Designing a helical minibinder against an archaeal RNA-binding protein

The starting design was a 90-residue minibinder that lay with its third helix along an RNA-binding protein from the TACK group of archaea. All structures and binding effects described here were inferred by computation, not observed in experiments.

Target sequence: MILFQAPRRGKRLDVLIPSSFAKDTPHLRDRTLRVGMLARFLAAARVDTLILYHVDPAKPDDSNARFLKLLMEYLNTAPYLRKRLYGIRRELRYAGVLPPLNIPTHPESRSMDVEHYREGLVLESDKGSLIEAGLGKPIRVRKKLKEGTRIILKVSPSNGRLKASAISRRRSEIYPGFRVGVADEKLSEIVKAYDLRIATSRKGRNILTLLDELRRRIGEAKRICIAFGAAKEGLYEIAERQGFKLDDAFHYVLNVFPSQGVRTIRVEEAAAYTLAIFNLLLG

Starting binder sequence: MSKVDEIFYRVLDKLVEKARKKGKGFTFPSLFEFKDLVKEELEEFLKDSDGDDTEDLREDVDFKLDEAEDFYFDNKGKTNLEDYLKDQSQ

Co-folded model of the target and the binder:
């Protein structure tokens, strides 16, 4: 049996997507499917954080942002923790039709025979910590952790028993999924936290002409962001609306899909195409 | 009183002192900057320690930083660092 393990990168990769994503999809089931698809693309590319930004910070899409964040966080939660943490919610009515993320911290049942990682929830902090990790019974670890904390357990078979140790996300050798945030600032302010800032646009430079340069810049960078526009309002239009020049805020404005055969590419599609290329460039 | 809490309080004390000296001109650090300050303080703390459980302390700090990041994102990002620090000062 080959144990699935996806390593973390030594670099931070964040993705910036409009909080209006999938708002134009009226039926909850269809909207849920689009969100699930995007979540799978982000996880497959080992994105560290999804940041939802507002196209118009003065008129934020708070309700849709809350829905996106809720569903994305649900998907990043191990299935055995979902009922306890989320219960029954109308917004998640169709979440059950979504494919699982299948990240390394959401193990298959057969992982019990080998060393592996599991997401865990601290149930109580007495004589160490009692952790719910989907192992049939809660497991105790020596480290005292705050009740309600979400952690990673490294689980090893030893002498016919399971040994476990708690590991922080920062120390994890494997990819633990992505976090989701909602930013209220202008996009130009959000991106200042990154030392390599990439915008995507059909009006951008053809990425093929920049591959060697990008590979070098990626090698030097520690914190990389890739920003996407909305389906009907690209990043140049968004920058104009917010009062900044896109080319001043971003180091690169890239066209990753030259000669596209359709008028409009959906955000989740653009993410898939772009992240496939960047997965190769990042390694 | 844990060593992790002591390290975080040392960072908090330094930020409070900077705020006192600069007054209205003081800007709270970003999440990334705050994490760097904590890691710097940890290394300073370890220089003074007879390091029996040095790796355990590093792990405990990393767990605390994960908690801070979770709080930060649960409250919509950067602007919530100030609220996190207030929550920790009780």
């Amino acid at each position: 049996m080959i144990l699935f393990q996806a390593p973390r990168r030594g670099k931070r990769l964040d993705v910036l997507i409009p909080s209006s994503f999938a708002k134009d999809t009226p039926h909850l089931r269809d909207r849920t499917l689009r969100v699930g698809m995007l979540a799978r693309f982000l996880a497959a590319a080992r994105v560290d954080t999804l940041i939802l930004y507002h196209v118009d910070p003065a008129k934020p899409d708070d309700s849709n942002a809350r829905f996106l964040k809720l569903l994305m966080e649900y998907l990043n939660t191990a299935p055995y923790l979902r009922k306890r943490l989320y219960g029954i919610r109308r917004e998640l009515r169709y979440a059950g039709v979504l494919p699982p993320l299948n990240i390394p911290t959401h193990p298959e049942s057969r992982s019990m025979d080998v060393e592996h990682y599991r997401e865990g929830l601290v149930l109580e902090s007495d004589k160490g910590s009692l952790i719910e990790a989907g192992l049939g019974k809660p497991i105790r670890v020596r480290k005292k952790l705050k009740e309600g904390t979400r952690i990673i357990l490294k689980v090893s078979p030893s002498n016919g028993r399971l040994k476990a140790s708690a590991i922080s996300r920062r120390r994890s050798e494997i990819y633990p999924g992505f976090r989701v945030g909602v930013a209220d600032e202008k996009l130009s302010e959000i991106v200042k936290a990154y030392d390599l800032r990439i915008a995507t646009s059909r009006k951008g430079r053809n990425i093929l002409t920049l591959l060697d340069e990008l590979r070098r810049r990626i090698g030097e960078a520690k914190r990389i962001c890739i920003a996407f526009g909305a389906a009907k309002e690209g990043l140049y239009e968004i920058a104009e609306r917010q009062g900044f020049k896109l080319d001043d805020a971003f180091h690169y404005v890239l066209n990753v899909f030259p000669s596209q055969g359709v008028r409009t590419i959906r955000v989740e599609e653009a993410a898939a195409y772009t992240l496939a290329i960047f997965n190769l460039l990042l390694g | 009183m844990s060593k992790v809490d002591e390290i975080f309080y040392r960072v908090l004390d330094k930020l409070v002192e900077k705020a006192r000296k600069k007054g209205k001109g003081f800007t709270f650090p970003s999440l990334f900057e705050f994490k760097d300050l904590v890691k710097e303080e940890l290394e300073e703390f370890l220089k003074d320690s007879d390091g029996d459980d040095t790796e355990d302390l590093r792990e405990d700090v990393d767990f605390k930083l994960d908690e801070a990041e979770d709080f930060y994102f649960d409250n919509k990002g950067k602007t919530n660092l100030e609220d996190y620090l207030k929550d920790q000062s009780q």

On helix 3, F63 sat among target K143, L145, I151 and A166 to S168, while F73 rested on target T49 and R179 to G181. Acidic residues along this helix formed salt bridges with target R12, K143, K146, R170, R171 and R179. From helix 2, F32 leaned on target R12, A193 and R223, and the binder's loop residue K76 paired with target D62.

1. R58F with D74E, and predicted binding to the target: the direction was downward. On helix 3, R58 had only grazed target R171, and D74 had sat near the like charge of target E73. The variant could not be placed reliably, and these marginal contacts did not reveal which mutation was responsible. The starting design remained the running best.

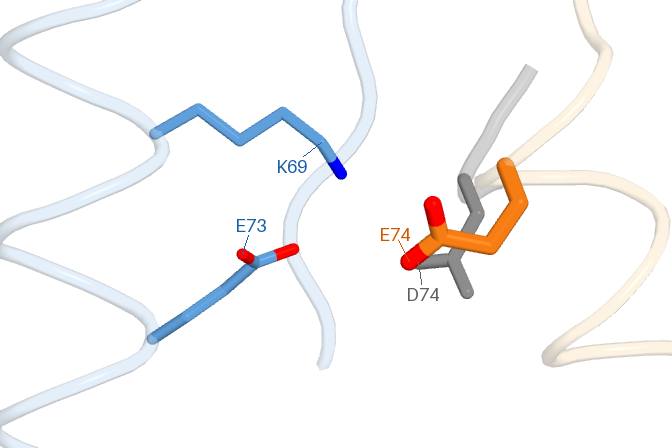
Binder mutation D74E, with the old side chain in gray, the new one in orange, and target K69 and E73 in blue. Each close-up shows one of several predicted models, with close polar atoms joined by dashes; the text follows the consensus of the predictions, so the two can differ.

2. F73G was predicted to strongly disfavor complex formation. The ring had covered target T49 and the strand from R179 to G181, and with glycine no convincing binding mode emerged. Glycine offers no side chain for packing and tends to loosen helices, either of which might explain the loss. F73 was retained.

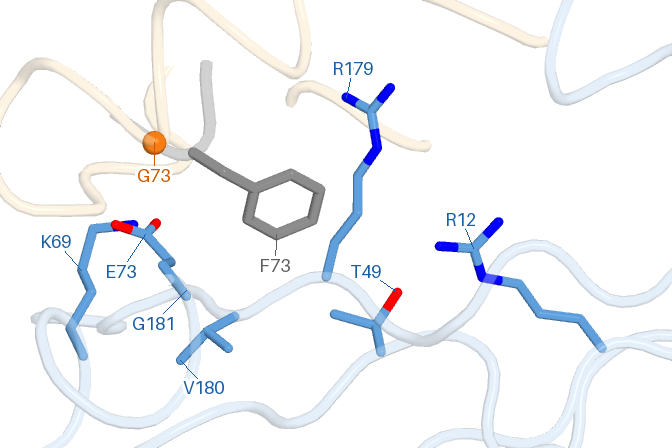
Binder mutation F73G beside target T49, K69, R179, V180 and G181.

3. Once E55D, E69K and G77R were in the sequence, predicted affinity was far lower. E55 had paired with target R171 and E69 with target R12 and R179, while G77, in the loop, had brushed target V182. No dependable complex was found, and the set was dropped. A lysine facing arginines plausibly turned attraction into repulsion, although E69K was not tested alone.

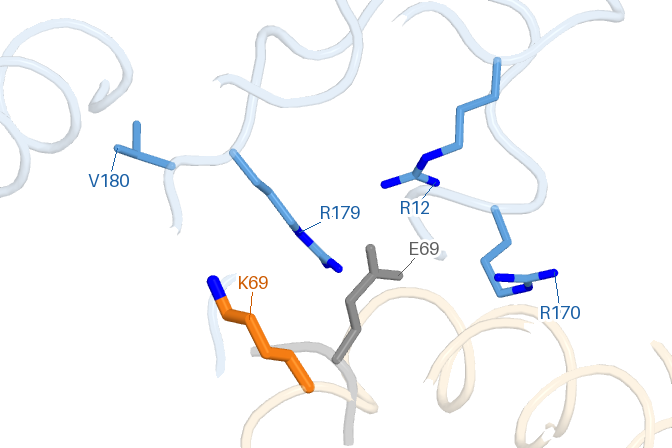
Binder mutation E69K, laid onto the earlier pose, with target R12, R170, R179 and V180.

4. For E55H with F63I, the direction of predicted binding was steeply downward. Histidine removed the negative charge facing target R171, and isoleucine replaced the ring lodged against target L145, I151 and A166. A shorter, branched side chain might fill that hydrophobic patch poorly, but the variant's placement was uncertain and either mutation could have contributed. Neither was kept.

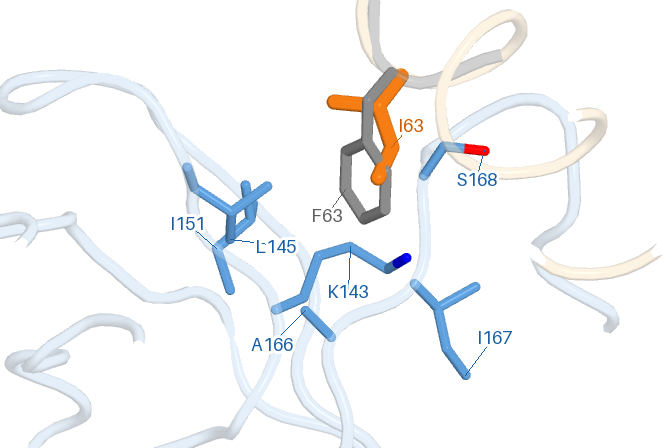
Binder mutation F63I, superimposed on the earlier pose, among target K143, L145, I151 and A166 to S168.

5. D62Q, D66E and E67F together likely disfavored complex formation, by a large computed margin. D62 had bridged target R170 and R171, D66 had hydrogen-bonded to the backbone of target R169, and E67 had paired with target K146. The variant found no clear seat on the target and was discarded. Removing acids while lengthening a backbone-binding side chain may have been too much for this stretch of helix 3.

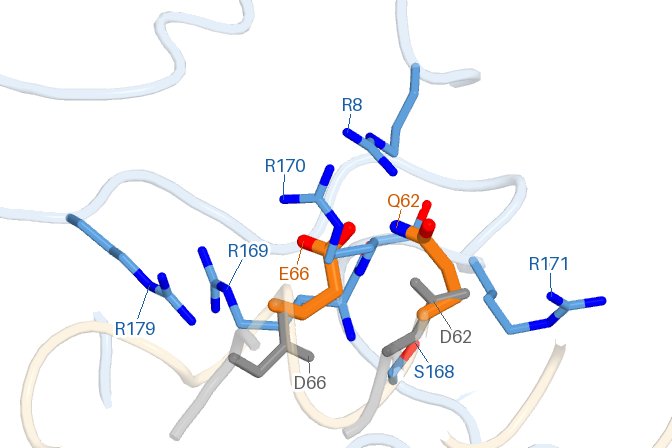
Binder mutations D66E and D62Q, laid onto the earlier pose, near target S168 to R171 and R179.

6. With E59D, F63Y and E69R in place, expected affinity was far lower. These mutations shortened the acid paired with target K143, added a hydroxyl at the hydrophobic patch around target I151, and reversed the charge facing target R12 and R179. Each was a plausible liability, but there was no trustworthy pose to inspect. The starting design was retained.

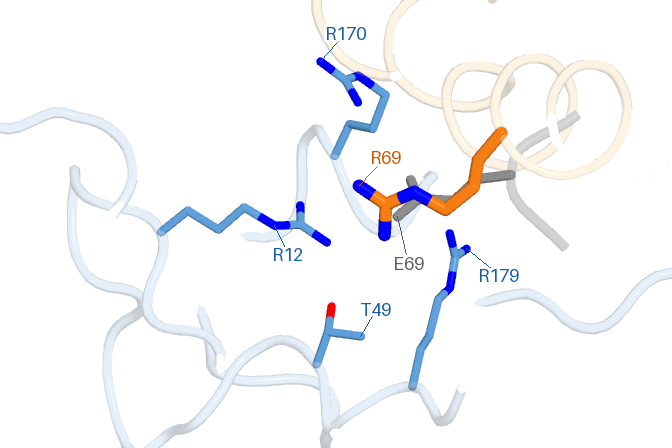
Binder mutation E69R, overlaid on the earlier pose, with target R12, T49, R170 and R179.

7. F73N and predicted binding: there was no clear movement either way. Asparagine kept the hydrogen bond from the binder's backbone to target K69 and still touched target V180 and G181, though it gave up packing on target T49 and R179. Salt bridges appeared from D66 to target R179 and from D74 to target K69. Compared with step 2, this suggested that the position needed a side chain, but not necessarily a ring. The running best kept F73.

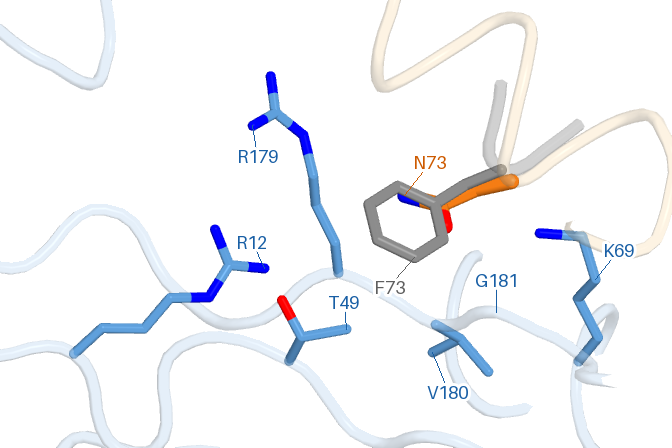
Binder mutation F73N against target T49, K69 and R179 to G181.

8. F28L with D62A was predicted to favor complex formation. On helix 2, F28 had made no lasting contact, whereas L28 settled against target A193 and Y194 and hydrogen-bonded through its backbone to target E185. A62 still touched target R170 and R171 without the former salt bridges, and E59 switched its salt bridge from target K143 to R171. The new hydrophobic packing offered a reasonable explanation, as did alanine's preference for helices, but the effects were not separated. This variant became the running best.

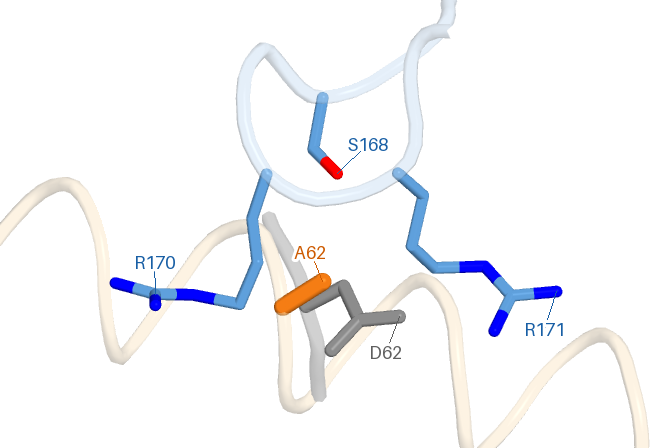
Binder mutation D62A next to target S168, R170 and R171.

9. Once K76G was introduced, modelled affinity was lower. The loop lysine had formed a salt bridge with target D62, despite lying near target R66, while glycine merely skimmed target V182. New contacts formed around target S168 and R170, but L28 lost its hold on target E185, A193 and Y194. The lysine may therefore have helped position the binder as a whole, and it was retained.

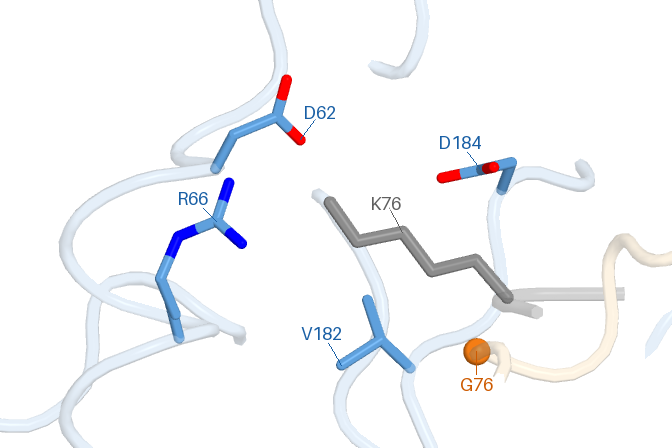
Binder mutation K76G with target D62, R66, V182 and D184.

10. For P29K, the direction of predicted binding was upward. Lysine lay against target K192 and A193, just as proline had. Elsewhere, K76 gained packing on target V182, and D66 lost a salt bridge with target R170. These contacts did not readily explain the gain, although removing proline's backbone constraint might have let helix 2 settle differently. P29K was carried forward.

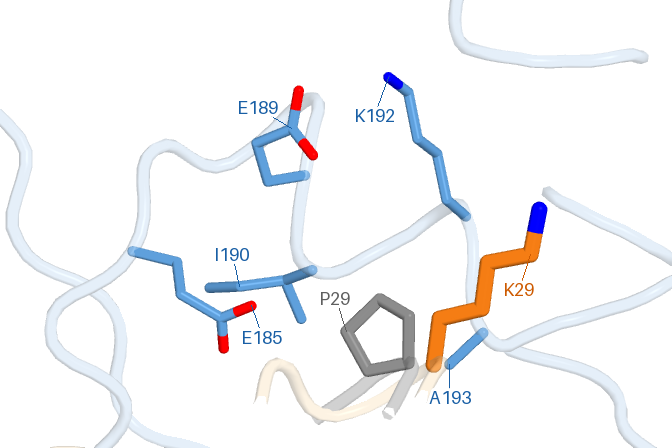
Binder mutation P29K near target E185, E189, I190, K192 and A193.

11. D56A, F63P and E69H were together expected to disfavor complex formation severely. D56 had scarcely reached target K143, but F63 had filled the patch around target L145 and I151, and E69 had paired with target R12. No reliable arrangement was obtained. Proline in mid-helix probably disturbed the backbone as well as removing the ring, and the lost acids may have added to the cost. The step 10 design remained the running best.

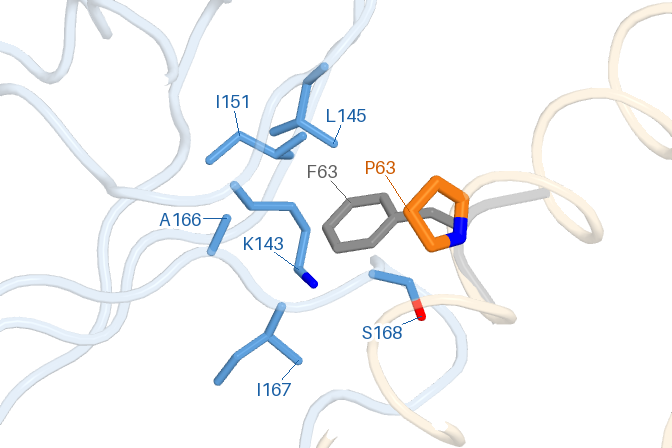
Binder mutation F63P, placed on the earlier pose, among target K143, L145, I151 and A166 to S168.

12. With R58E, A62H and D74L in the sequence, predicted affinity was essentially unchanged. Where R58 had hardly met target R171, E58 formed a salt bridge, but E55 lost its own to that arginine, suggesting an exchange of partners. H62 touched target R171 as alanine had, and D66 regained its pairing with target R170. L74 gave up a faint contact with target K69. The set was not adopted.

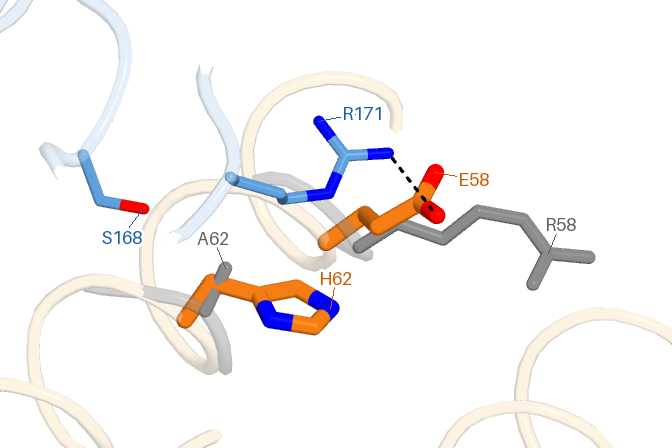
Binder mutations A62H and R58E beside target S168 and R171.

13. E67Q and computed binding: the direction was flat. In the running best, E67 was only at the fringe of target K146 and T149, and glutamine stayed equally peripheral, while D66 again picked up target R170. The charge at binder position 67 thus appeared dispensable in this design. The running best did not change.

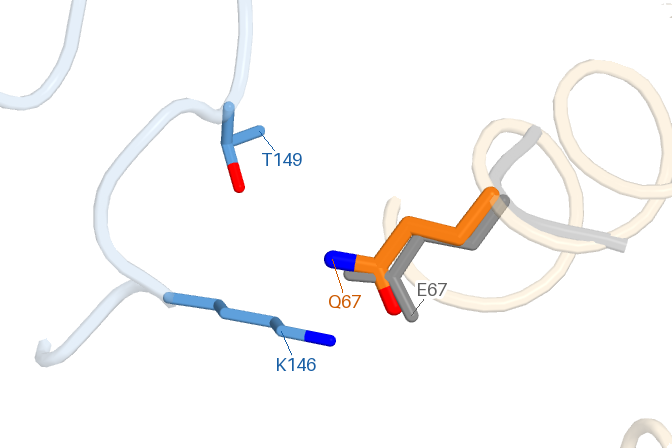
Binder mutation E67Q with target K146 and T149.

14. Y9L, V11A and K35I likely favored complex formation, according to the prediction. Positions 9 and 11, on helix 1, had no persistent target contact before or after. On helix 2, K35 had sat near the positive charges of target R12 and R170, whereas I35 packed against that R170. L65 and D66 also gained contacts with it, although L28 lost its backbone hydrogen bond to target E185. Trading repulsion for packing was a plausible cause, but effects of helix 1 on the fold could not be excluded. All three mutations entered the running best.

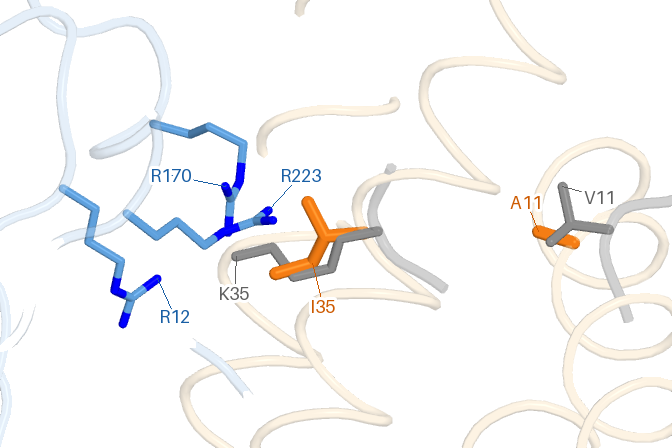
Binder mutations K35I and V11A, shown with target R12, R170 and R223.

15. Once L46V, F71Y and F73N were present, expected affinity was about the same. Binder positions 46 and 71 engaged the target in neither form. N73 kept the backbone hydrogen bond to target K69 and lay on target V180 and G181, without the ring's contacts to target T49 and R179. T27 and L28 gained contacts with target E185, perhaps offsetting the loss of I35 packing on target R170 and of the E69 salt bridge to target R179. The mutations were not kept.

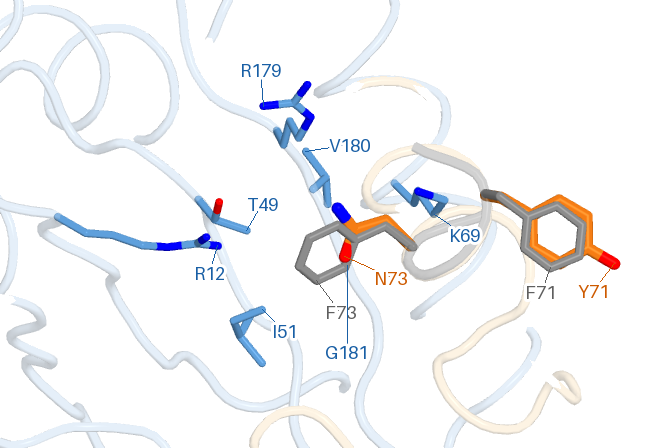
Binder mutations F73N and F71Y, with target T49, I51, K69 and R179 to G181.

16. For T54A, E67Q and F73N, predicted binding stayed level. Binder position 54 had no stable target contact with either side chain, while Q67 turned a glancing approach into a hydrogen bond with target T149. N73 sat as in step 15; again T27 and L28 reached target E185, and I35 left target R170. An added hydrogen bond thus did not guarantee a net gain, and the running best stood.

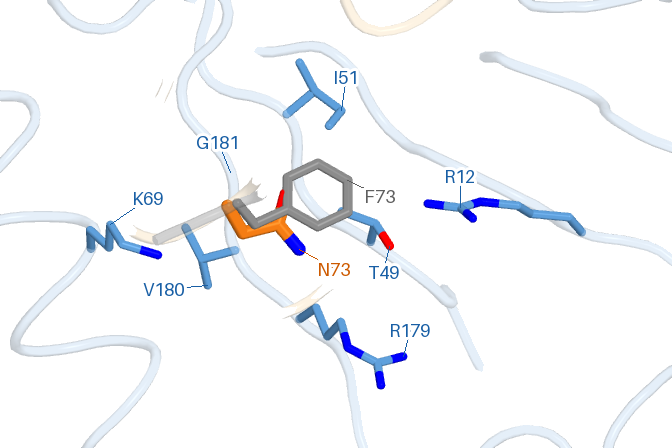
Binder mutation F73N near target R12, T49, K69 and R179 to G181.

17. F71Y alone was predicted to leave complex formation unaffected. Neither ring made sustained contact with the target from this position on helix 3, so the added hydroxyl presumably had little to offer the interface. It was not carried forward.

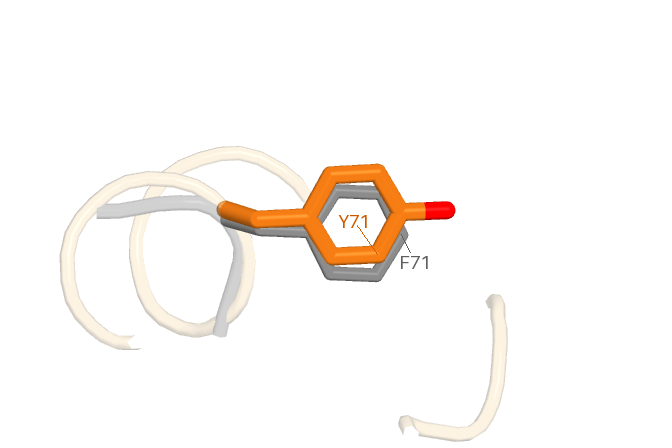
Binder mutation F71Y, with no target residue near enough to be drawn.

The best design overall came from step 14 and carried Y9L, V11A, F28L, P29K, K35I and D62A. Its interface was modelled with confidence, and its predicted binding was far better than that of the starting design.

Final binder sequence: MSKVDEIFLRALDKLVEKARKKGKGFTLKSLFEFIDLVKEELEEFLKDSDGDDTEDLREDVAFKLDEAEDFYFDNKGKTNLEDYLKDQSQ

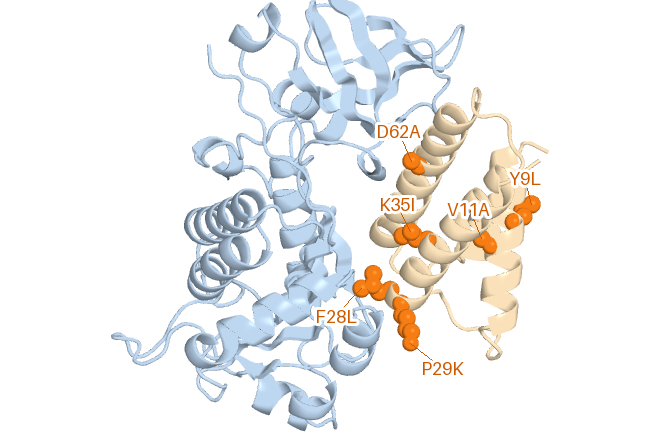
The whole final complex, with the target in pale blue, the binder in pale orange, and side chains that differ from the start as orange spheres.

Taken together, the predictions favored an acidic helix with hydrophobic anchors against this largely basic surface. In the final model, E55 and E59 paired with target R171, D60 with target K143, and the group of D66, E69 and D70 with the cluster of target R12, R170 and R179. F63 occupied the patch at target L145, I151 and A166. Every variant that replaced binder F63 or E69 fared far worse, so phenylalanine and an acid were the safest choices there, although neither position was mutated alone. Not every acid was needed, since binder position 62 accepted alanine or histidine and position 67 accepted glutamine.

On helix 2, the favored designs placed nonpolar L28 and F32 against target A193 and Y194, lysine rather than proline at position 29, and uncharged I35 beside target R170, with D36 pairing with target K222 and R223. Binder position 73 accepted phenylalanine or asparagine, and position 76 did better with a lysine reaching target D62. The predictions argued against glycine at binder positions 73 and 76 and, less directly, against proline within helix 3 or added positive charge facing the target's arginine cluster.